The target is cyclic pyranopterin monophosphate synthase from Caulobacter vibrioides.

Target sequence: MSKLTHIDDQGRARMVDVSEKPATAREAVAAGFVRMSAETLALAISGSGRKGDVRAVAELAGVMAAKKTSDLIPLCHPLALSKVEVAVEPADGGLSVTARVKTTGPTGVEMEALTAASVACLTIYDMLKAAEKGMVIEAVRLLEKTGGKSGDWKADQP

Starting nanobody, numbered sequentially along its chain: EVQLVESGGGLVQPGGSLRLSCAASGFTLSINYMSWVRQAPGKGLEWIGRILFIGYKNYNPSLKSLVTISRDNSKNTLYLQMNSLRAEDTATYYCAKGATFGAPPDNLDALEYWGQGTTVTVSS

In silico complex, binder last:
Amino acid sequence: MSKLTHIDDQGRARMVDVSEKPATAREAVAAGFVRMSAETLALAISGSGRKGDVRAVAELAGVMAAKKTSDLIPLCHPLALSKVEVAVEPADGGLSVTARVKTTGPTGVEMEALTAASVACLTIYDMLKAAEKGMVIEAVRLLEKTGGKSGDWKADQP
Amino acid sequence: EVQLVESGGGLVQPGGSLRLSCAASGFTLSINYMSWVRQAPGKGLEWIGRILFIGYKNYNPSLKSLVTISRDNSKNTLYLQMNSLRAEDTATYYCAKGATFGAPPDNLDALEYWGQGTTVTVSS
């Protein structure tokens, strides 16, 4: 029976109590995409944009955001992350973002991976918006998680 | 163990089309980025393209009009569709799996596992 885990019997938001859960290995992978014109993509790759290397800055922003997830997502537990990888890769039609997060801890890292991918996409937009305000952040989603009592999960993908 | 097996190569006439397959085992294809690479006789390796998560792709610009990469996740199989083939497309074609993500699309040193290849000959 599915229940909302962040809502108590009175309908109020609450953090899930994890005080008795064992620390186990957990991993999540999330993705995102910033759709843009060929001209804007060329600018991003060249590194000649006003704010510097778009890909490197976005990758770093994603890493920093993963570490700040509990500051941003109110009911998430703070976790010590053992690995955060964010990659921003050119693809036909835009920049693809992938975030992989690992921890040994009492809860999964799905939100950390999603936050990393989301903030990397926002950073791409911010750095390129002078060239193209019409860029679209799309396809931000969880691809995979492993570990924990709920087990492994993988998204259906095209 | 990780295995990649290419198939579908053979003799094709100029202007023809061919679809190559790469059957993957020992890992989930759809959560790894996968590449196609070719090697013409007497030449170095030439990156063709890759497919990323959610189906986003990169192609070598010089080959982009010739090729389409796709996959069937239920069969854990990668495909390379080639059209309007020319004699210069004669090569051994490999699929390959990257060990880590974040590498540039054309960085062949980042590819950890390779298939044995399938040979395509374009000749009258």

All structures and binding outcomes here are computer predictions, not measurements.

Problem. The first mutant puts phenylalanine in place of Ser30 and arginine in place of Ile31 in the binder's CDR1, with tyrosine in place of Leu52 in CDR2. The starting nanobody has no reliable placement on the target, so its contacts are unknown. Would these swaps make the binder better?

Solution. Probably not; the prediction looks worse. The mutant cannot be placed reliably either, so contacts offer no explanation. The starting design remains the parent sequence, on which the next mutant is built.

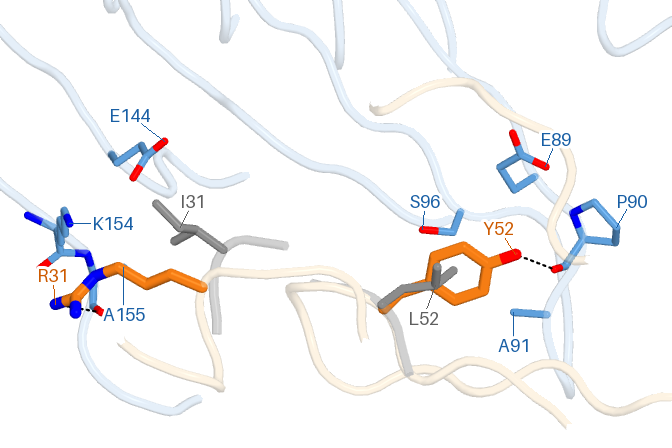
Binder swaps Leu52 to tyrosine and Ile31 to arginine (old side chains gray, new orange), with target residues including Ala91 and Lys154 in blue. Each close-up shows one of several predicted models, with close polar atoms joined by dashes; a bond that most other predictions lack is treated as absent in the text.

Problem. Is there any binding penalty from alanine in place of Ile54 in CDR2, whose contacts are likewise unknown?

Solution. None; a bonus is predicted, and this becomes the parent sequence. The binder now settles onto the target, with Ala54 making a backbone hydrogen bond to target Gln157. That bond needs no particular side chain, so the benefit may come from removing bulk.

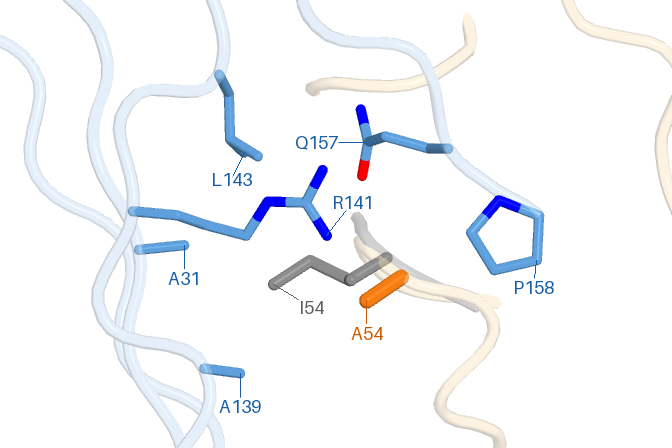
Alanine in place of binder Ile54, with target Ala139, Arg141 and Gln157.

Problem. In CDR2, Leu52 and Asn58 rest against target Ala91, and Asn58 hydrogen-bonds to the backbone of target Pro90. Does a mutant with isoleuc­ine in place of Leu52 and serine in place of Asn58 hold on more tightly?

Solution. Seemingly yes, by a large predicted margin, and both swaps are kept. Ile52 only grazes target Ser96, while Ser58 preserves the Pro90 bond. Binder Ile31 shifts from target Glu144 to Lys154 and Ala155, and binder Tyr56 gains packing against target Glu138. Less crowding near Ala91 may let the binder seat better, though neither swap can be credited alone.

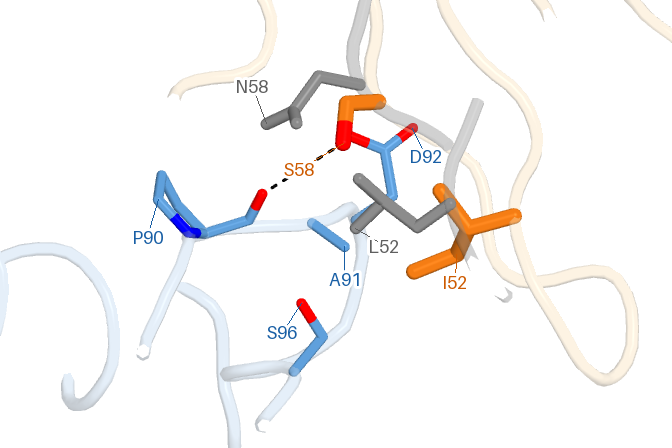
Binder swaps Asn58 to serine and Leu52 to isoleucine, with target Pro90, Ala91 and Ser96.

Problem. Tyr56 in CDR2 lies against target Phe33, Glu138 and Ala139, and hydrogen-bonds to Glu138. Does asparagine in its place improve binding?

Solution. No, predicted binding is far worse, and the binder loses its defined placement. Asparagine is probably too short to replace either the ring's packing or the hydroxyl's bond.

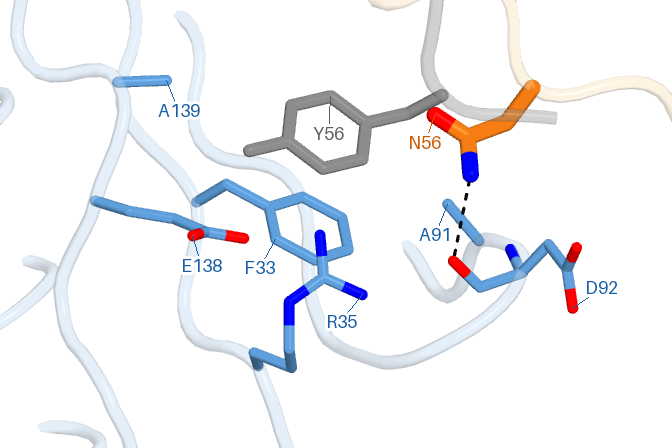
Asparagine in place of binder Tyr56, with target Phe33, Glu138 and Ala139.

Problem. Binder Ala54 now just brushes target Ala139 and Arg141. Is a mutant with glutamine in its place going to bind worse?

Solution. Yes, far worse in the model. Yet Gln54 hydrogen-bonds to target Ala139, Arg141 and Gln157 and contacts Leu143. Meanwhile, binder Ile31 leaves target Lys154 and Ala155, and binder Phe53 leaves target Ala31. As isoleucine also trails alanine, a larger residue here may unseat other parts of the interface.

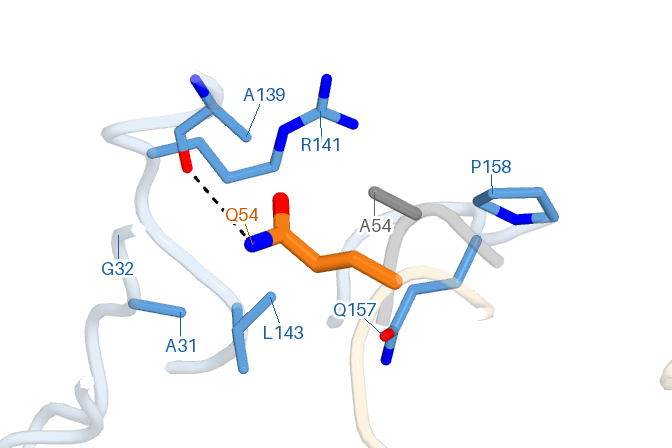
Glutamine in place of binder Ala54, with target Ala139, Arg141 and Leu143.

Problem. In CDR3, Phe101 covers two target strands, Glu85 to Ala87 and Thr98 to Arg100, while Pro104 meets target Glu89. With methionine in place of Phe101 and arginine in place of Pro104, does the mutant retain less affinity than the parent sequence?

Solution. Yes, it is expected to retain less. Met101 reaches the same residues, but Arg104 scarcely meets Glu89, and binder Pro105 leaves target Pro90. Losing the flat ring, proline's stiffness or both could be responsible.

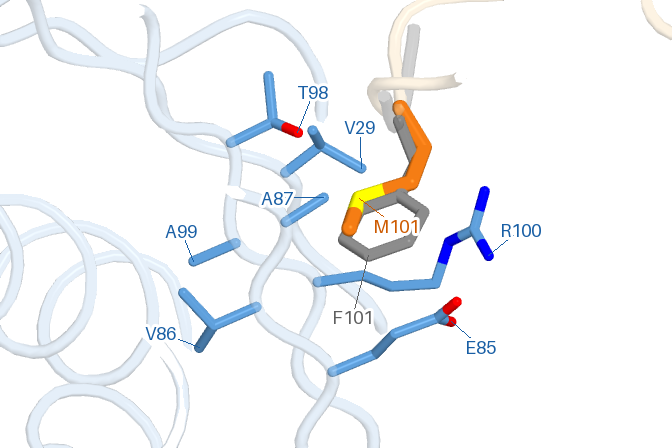
Methionine in place of binder Phe101, with target Glu85 to Ala87 and Thr98 to Arg100.

Problem. Thr100 in CDR3 touches and hydrogen-bonds to target Glu144. Would methionine in its place, isoleucine in place of the strand-covering Phe101, and lysine in place of Pro104, beside target Glu89, make the binder better?

Solution. Probably not; the prediction looks far worse. Met100 loses the hydrogen bond and Ile101 misses target Ala87, though Lys104 still meets Glu89. Binder Gly102 also loses its backbone bond to target Thr98, suggesting that the combination distorts the loop's fit.

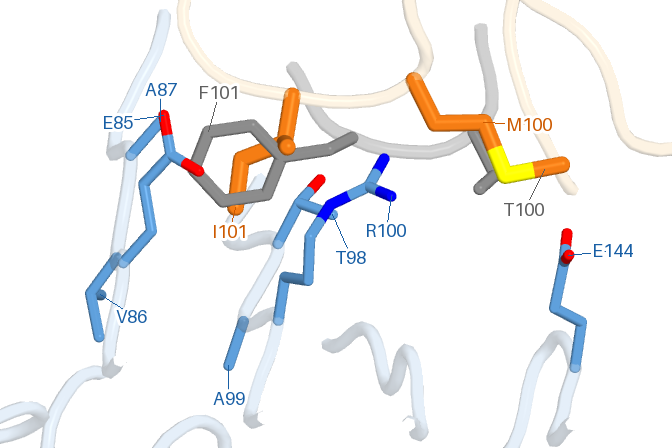
Binder swaps Phe101 to isoleucine and Thr100 to methionine, with target Ala87, Thr98 and Glu144.

Problem. Phe53 in CDR2 nestles among target Ala31, Gly32, Ser96 and Leu143. Any binding penalty from tryptophan in its place?

Solution. Yes, a large predicted penalty. Trp53 trades Gly32 for target Thr98, and binder Tyr56 loses packing against target Glu138 and Ala139. New hydrogen bonds to target Gln157 do not compensate. The double ring is probably too large for this spot.

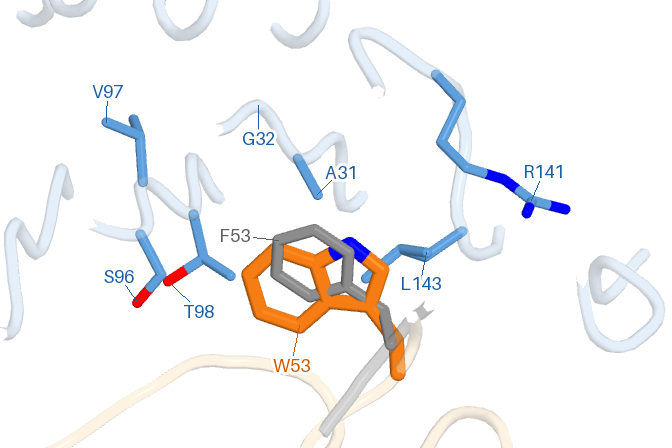
Tryptophan in place of binder Phe53, with target Ala31, Gly32, Ser96 and Leu143.

Problem. Ala103 in CDR3 lightly touches target Glu89. Does the binder hold on more tightly with lysine in its place?

Solution. Seemingly not; its modelled grip loosens greatly, and no dependable placement remains. Although lysine and glutamate carry opposite charges, there may be no room for so long a side chain.

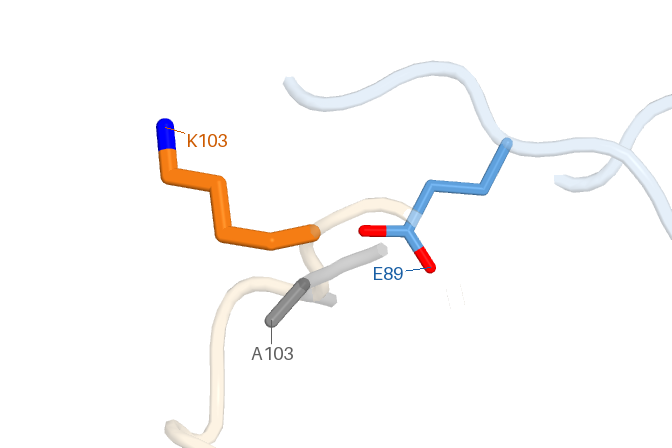
Lysine in place of binder Ala103, with target Glu89.

Problem. Lys57 in CDR2 shares a backbone-to-backbone hydrogen bond with target Asp92. Does threonine in its place improve binding?

Solution. No, it makes predicted binding far worse. Thr57 keeps that bond and adds a side-chain bond to Asp92. However, binder Tyr56 loses packing against target Glu138 and Ala139, and binder Ser58 loses its bond to target Pro90. Threonine branches close to the backbone, which may disturb these particular neighbors.

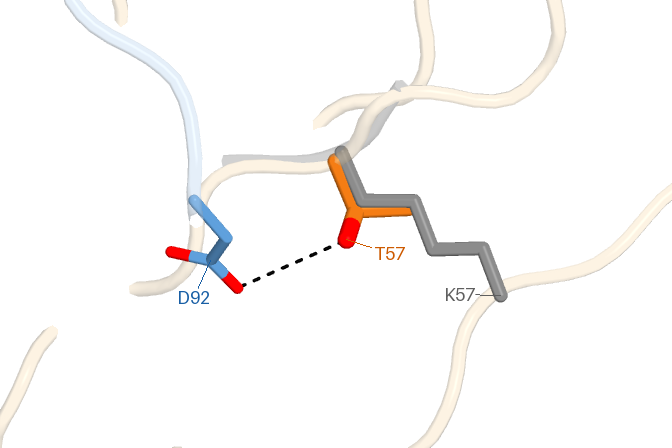
Threonine in place of binder Lys57, with target Asp92.

Problem. Is a mutant with leucine in place of the same Lys57, the backbone partner of target Asp92, going to bind worse?

Solution. No, it is predicted to bind about equally, and the parent sequence stays. Leu57 preserves the backbone bond, suggesting that lysine's charge is dispensable. Binder Ser58 again loses its bond, so that loss alone is unlikely to explain threonine's penalty.

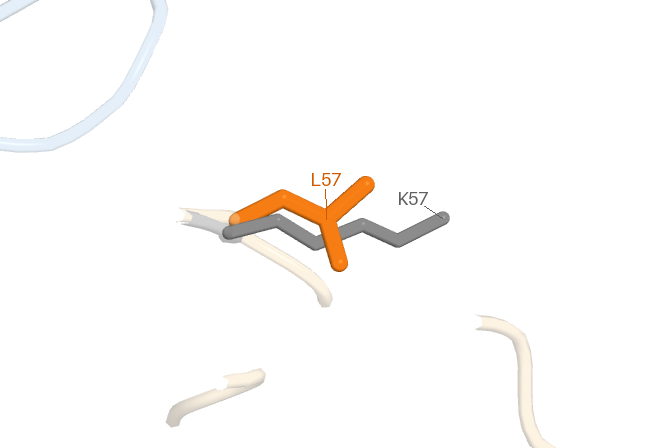
Leucine in place of binder Lys57, with no target residue near enough to draw.

Problem. Binder Thr100 leans on and hydrogen-bonds to target Glu144. With valine in its place, does the mutant retain less affinity than the parent sequence?

Solution. Yes, its computed affinity is lower. Val100 contacts target Val29, Leu143 and Glu144 but cannot make the side-chain bond. Since valine and threonine are similar in shape, the hydroxyl probably matters more than the added packing.

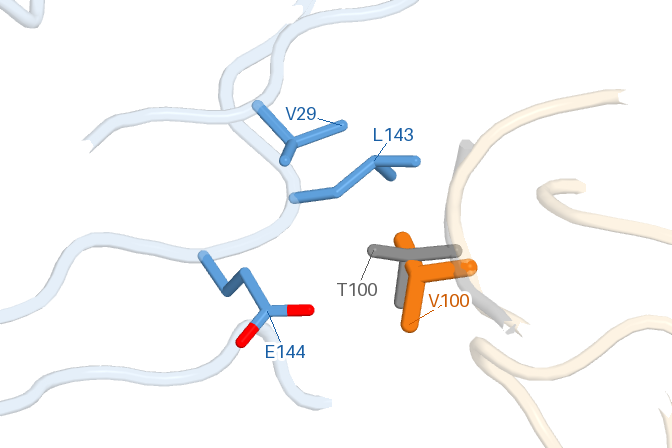
Valine in place of binder Thr100, with target Val29, Leu143 and Glu144.

Problem. Binder Lys57 and Ser58 bond to the backbones of target Asp92 and Pro90, and binder Ala103 skims target Glu89. Would threonine in place of Lys57, asparagine in place of Ser58 and threonine in place of Ala103 make the binder better?

Solution. Probably not; predicted binding looks unchanged, and the parent sequence stays. Thr57 adds its Asp92 bond, Asn58 bonds to Pro90 and meets target Ala91, and Thr103 still only skims Glu89. The accompanying swaps appear to offset Thr57's penalty, perhaps because binder Tyr56 now keeps its packing.

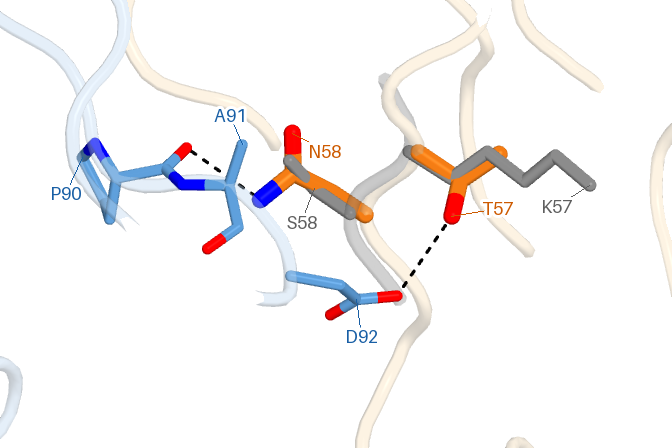
Binder swaps Ser58 to asparagine and Lys57 to threonine, with target Pro90, Ala91 and Asp92.

Problem. Asn32 in CDR1 makes no consistent contact with the target. Any binding penalty from tyrosine in its place?

Solution. None; there is a slight predicted bonus, and the swap joins the parent sequence. Tyr32 hydrogen-bonds to target Lys154, and binder Thr100 gains contact with target Leu143. The longer side chain likely spans a gap that asparagine cannot.

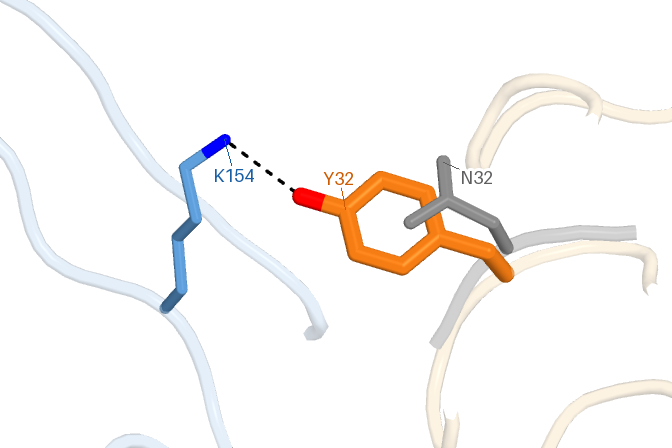
Tyrosine in place of binder Asn32, with target Lys154.

Problem. Tyr33 in CDR1 has no lasting target contact. Binder Phe53 sits against target Ala31, Gly32, Ser96, Thr98 and Leu143, and binder Ala103 grazes target Glu89. Do phenylalanine in place of Tyr33, histidine in place of Phe53 and threonine in place of Ala103 improve binding?

Solution. Yes, slightly, according to the prediction, and all three are kept. Binder Phe33 now rests on target Thr98. His53 stays against Ala31 and Gly32 and hydrogen-bonds to Ser96, while Thr103 remains a glancing contact. A compact polar ring plausibly suits the serine, but some contacts elsewhere are lost, and no swap's contribution is isolated.

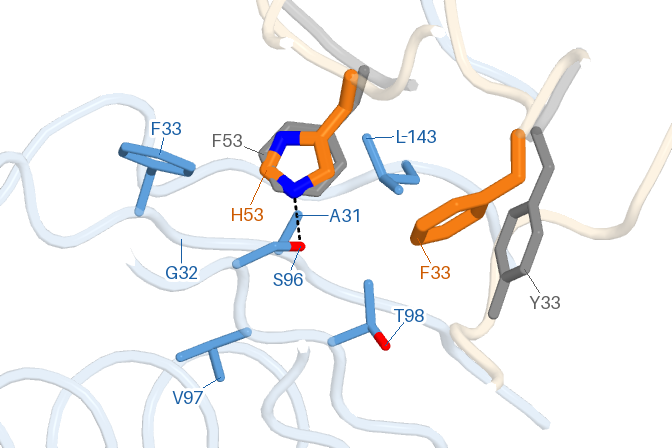
Binder swaps Phe53 to histidine and Tyr33 to phenylalanine, with target Ala31, Gly32, Ser96 and Thr98.

This last mutant is the best of the series, with predicted binding far better than the start's. It carries Tyr32, Phe33, Ile52, His53, Ala54, Ser58 and Thr103.

Final sequence: EVQLVESGGGLVQPGGSLRLSCAASGFTLSIYFMSWVRQAPGKGLEWIGRIIHAGYKSYNPSLKSLVTISRDNSKNTLYLQMNSLRAEDTATYYCAKGATFGTPPDNLDALEYWGQGTTVTVSS

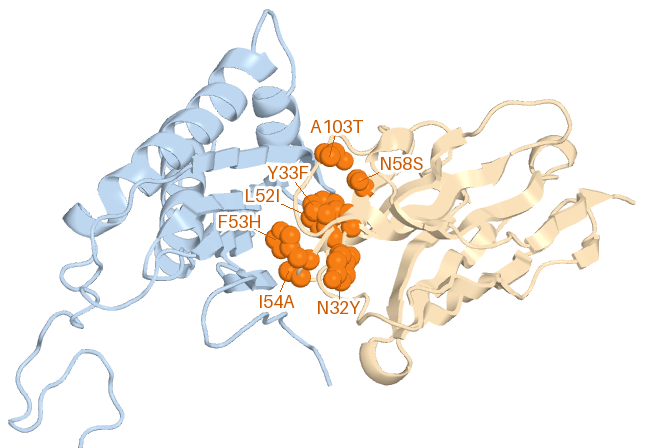
The whole final complex, with the target pale blue, the binder pale orange and side chains that differ from the start as orange spheres.

The predictions favor a binder that lays rings across the target's strands and secures them with hydrogen bonds. In CDR3, that means Phe101 spanning two strands, Thr100 offering a hydroxyl to target Glu144, and Gly102 bonding to target Thr98. In CDR2, they favor Tyr56 against target Phe33 and Glu138, a single ring at 53, a small residue at 54, Ile52 paired with Ser58, and a backbone bond from 57 to target Asp92. In CDR1, nonpolar Ile31 and far-reaching Tyr32 engage the target's C-terminal tail.

They disfavor bulk at binder position 54, tryptophan at 53, asparagine at 56, valine at 100, lysine at 103, and threonine at 57 on its own. Extra hydrogen bonds do not assure better predicted binding when established packing is lost along the way.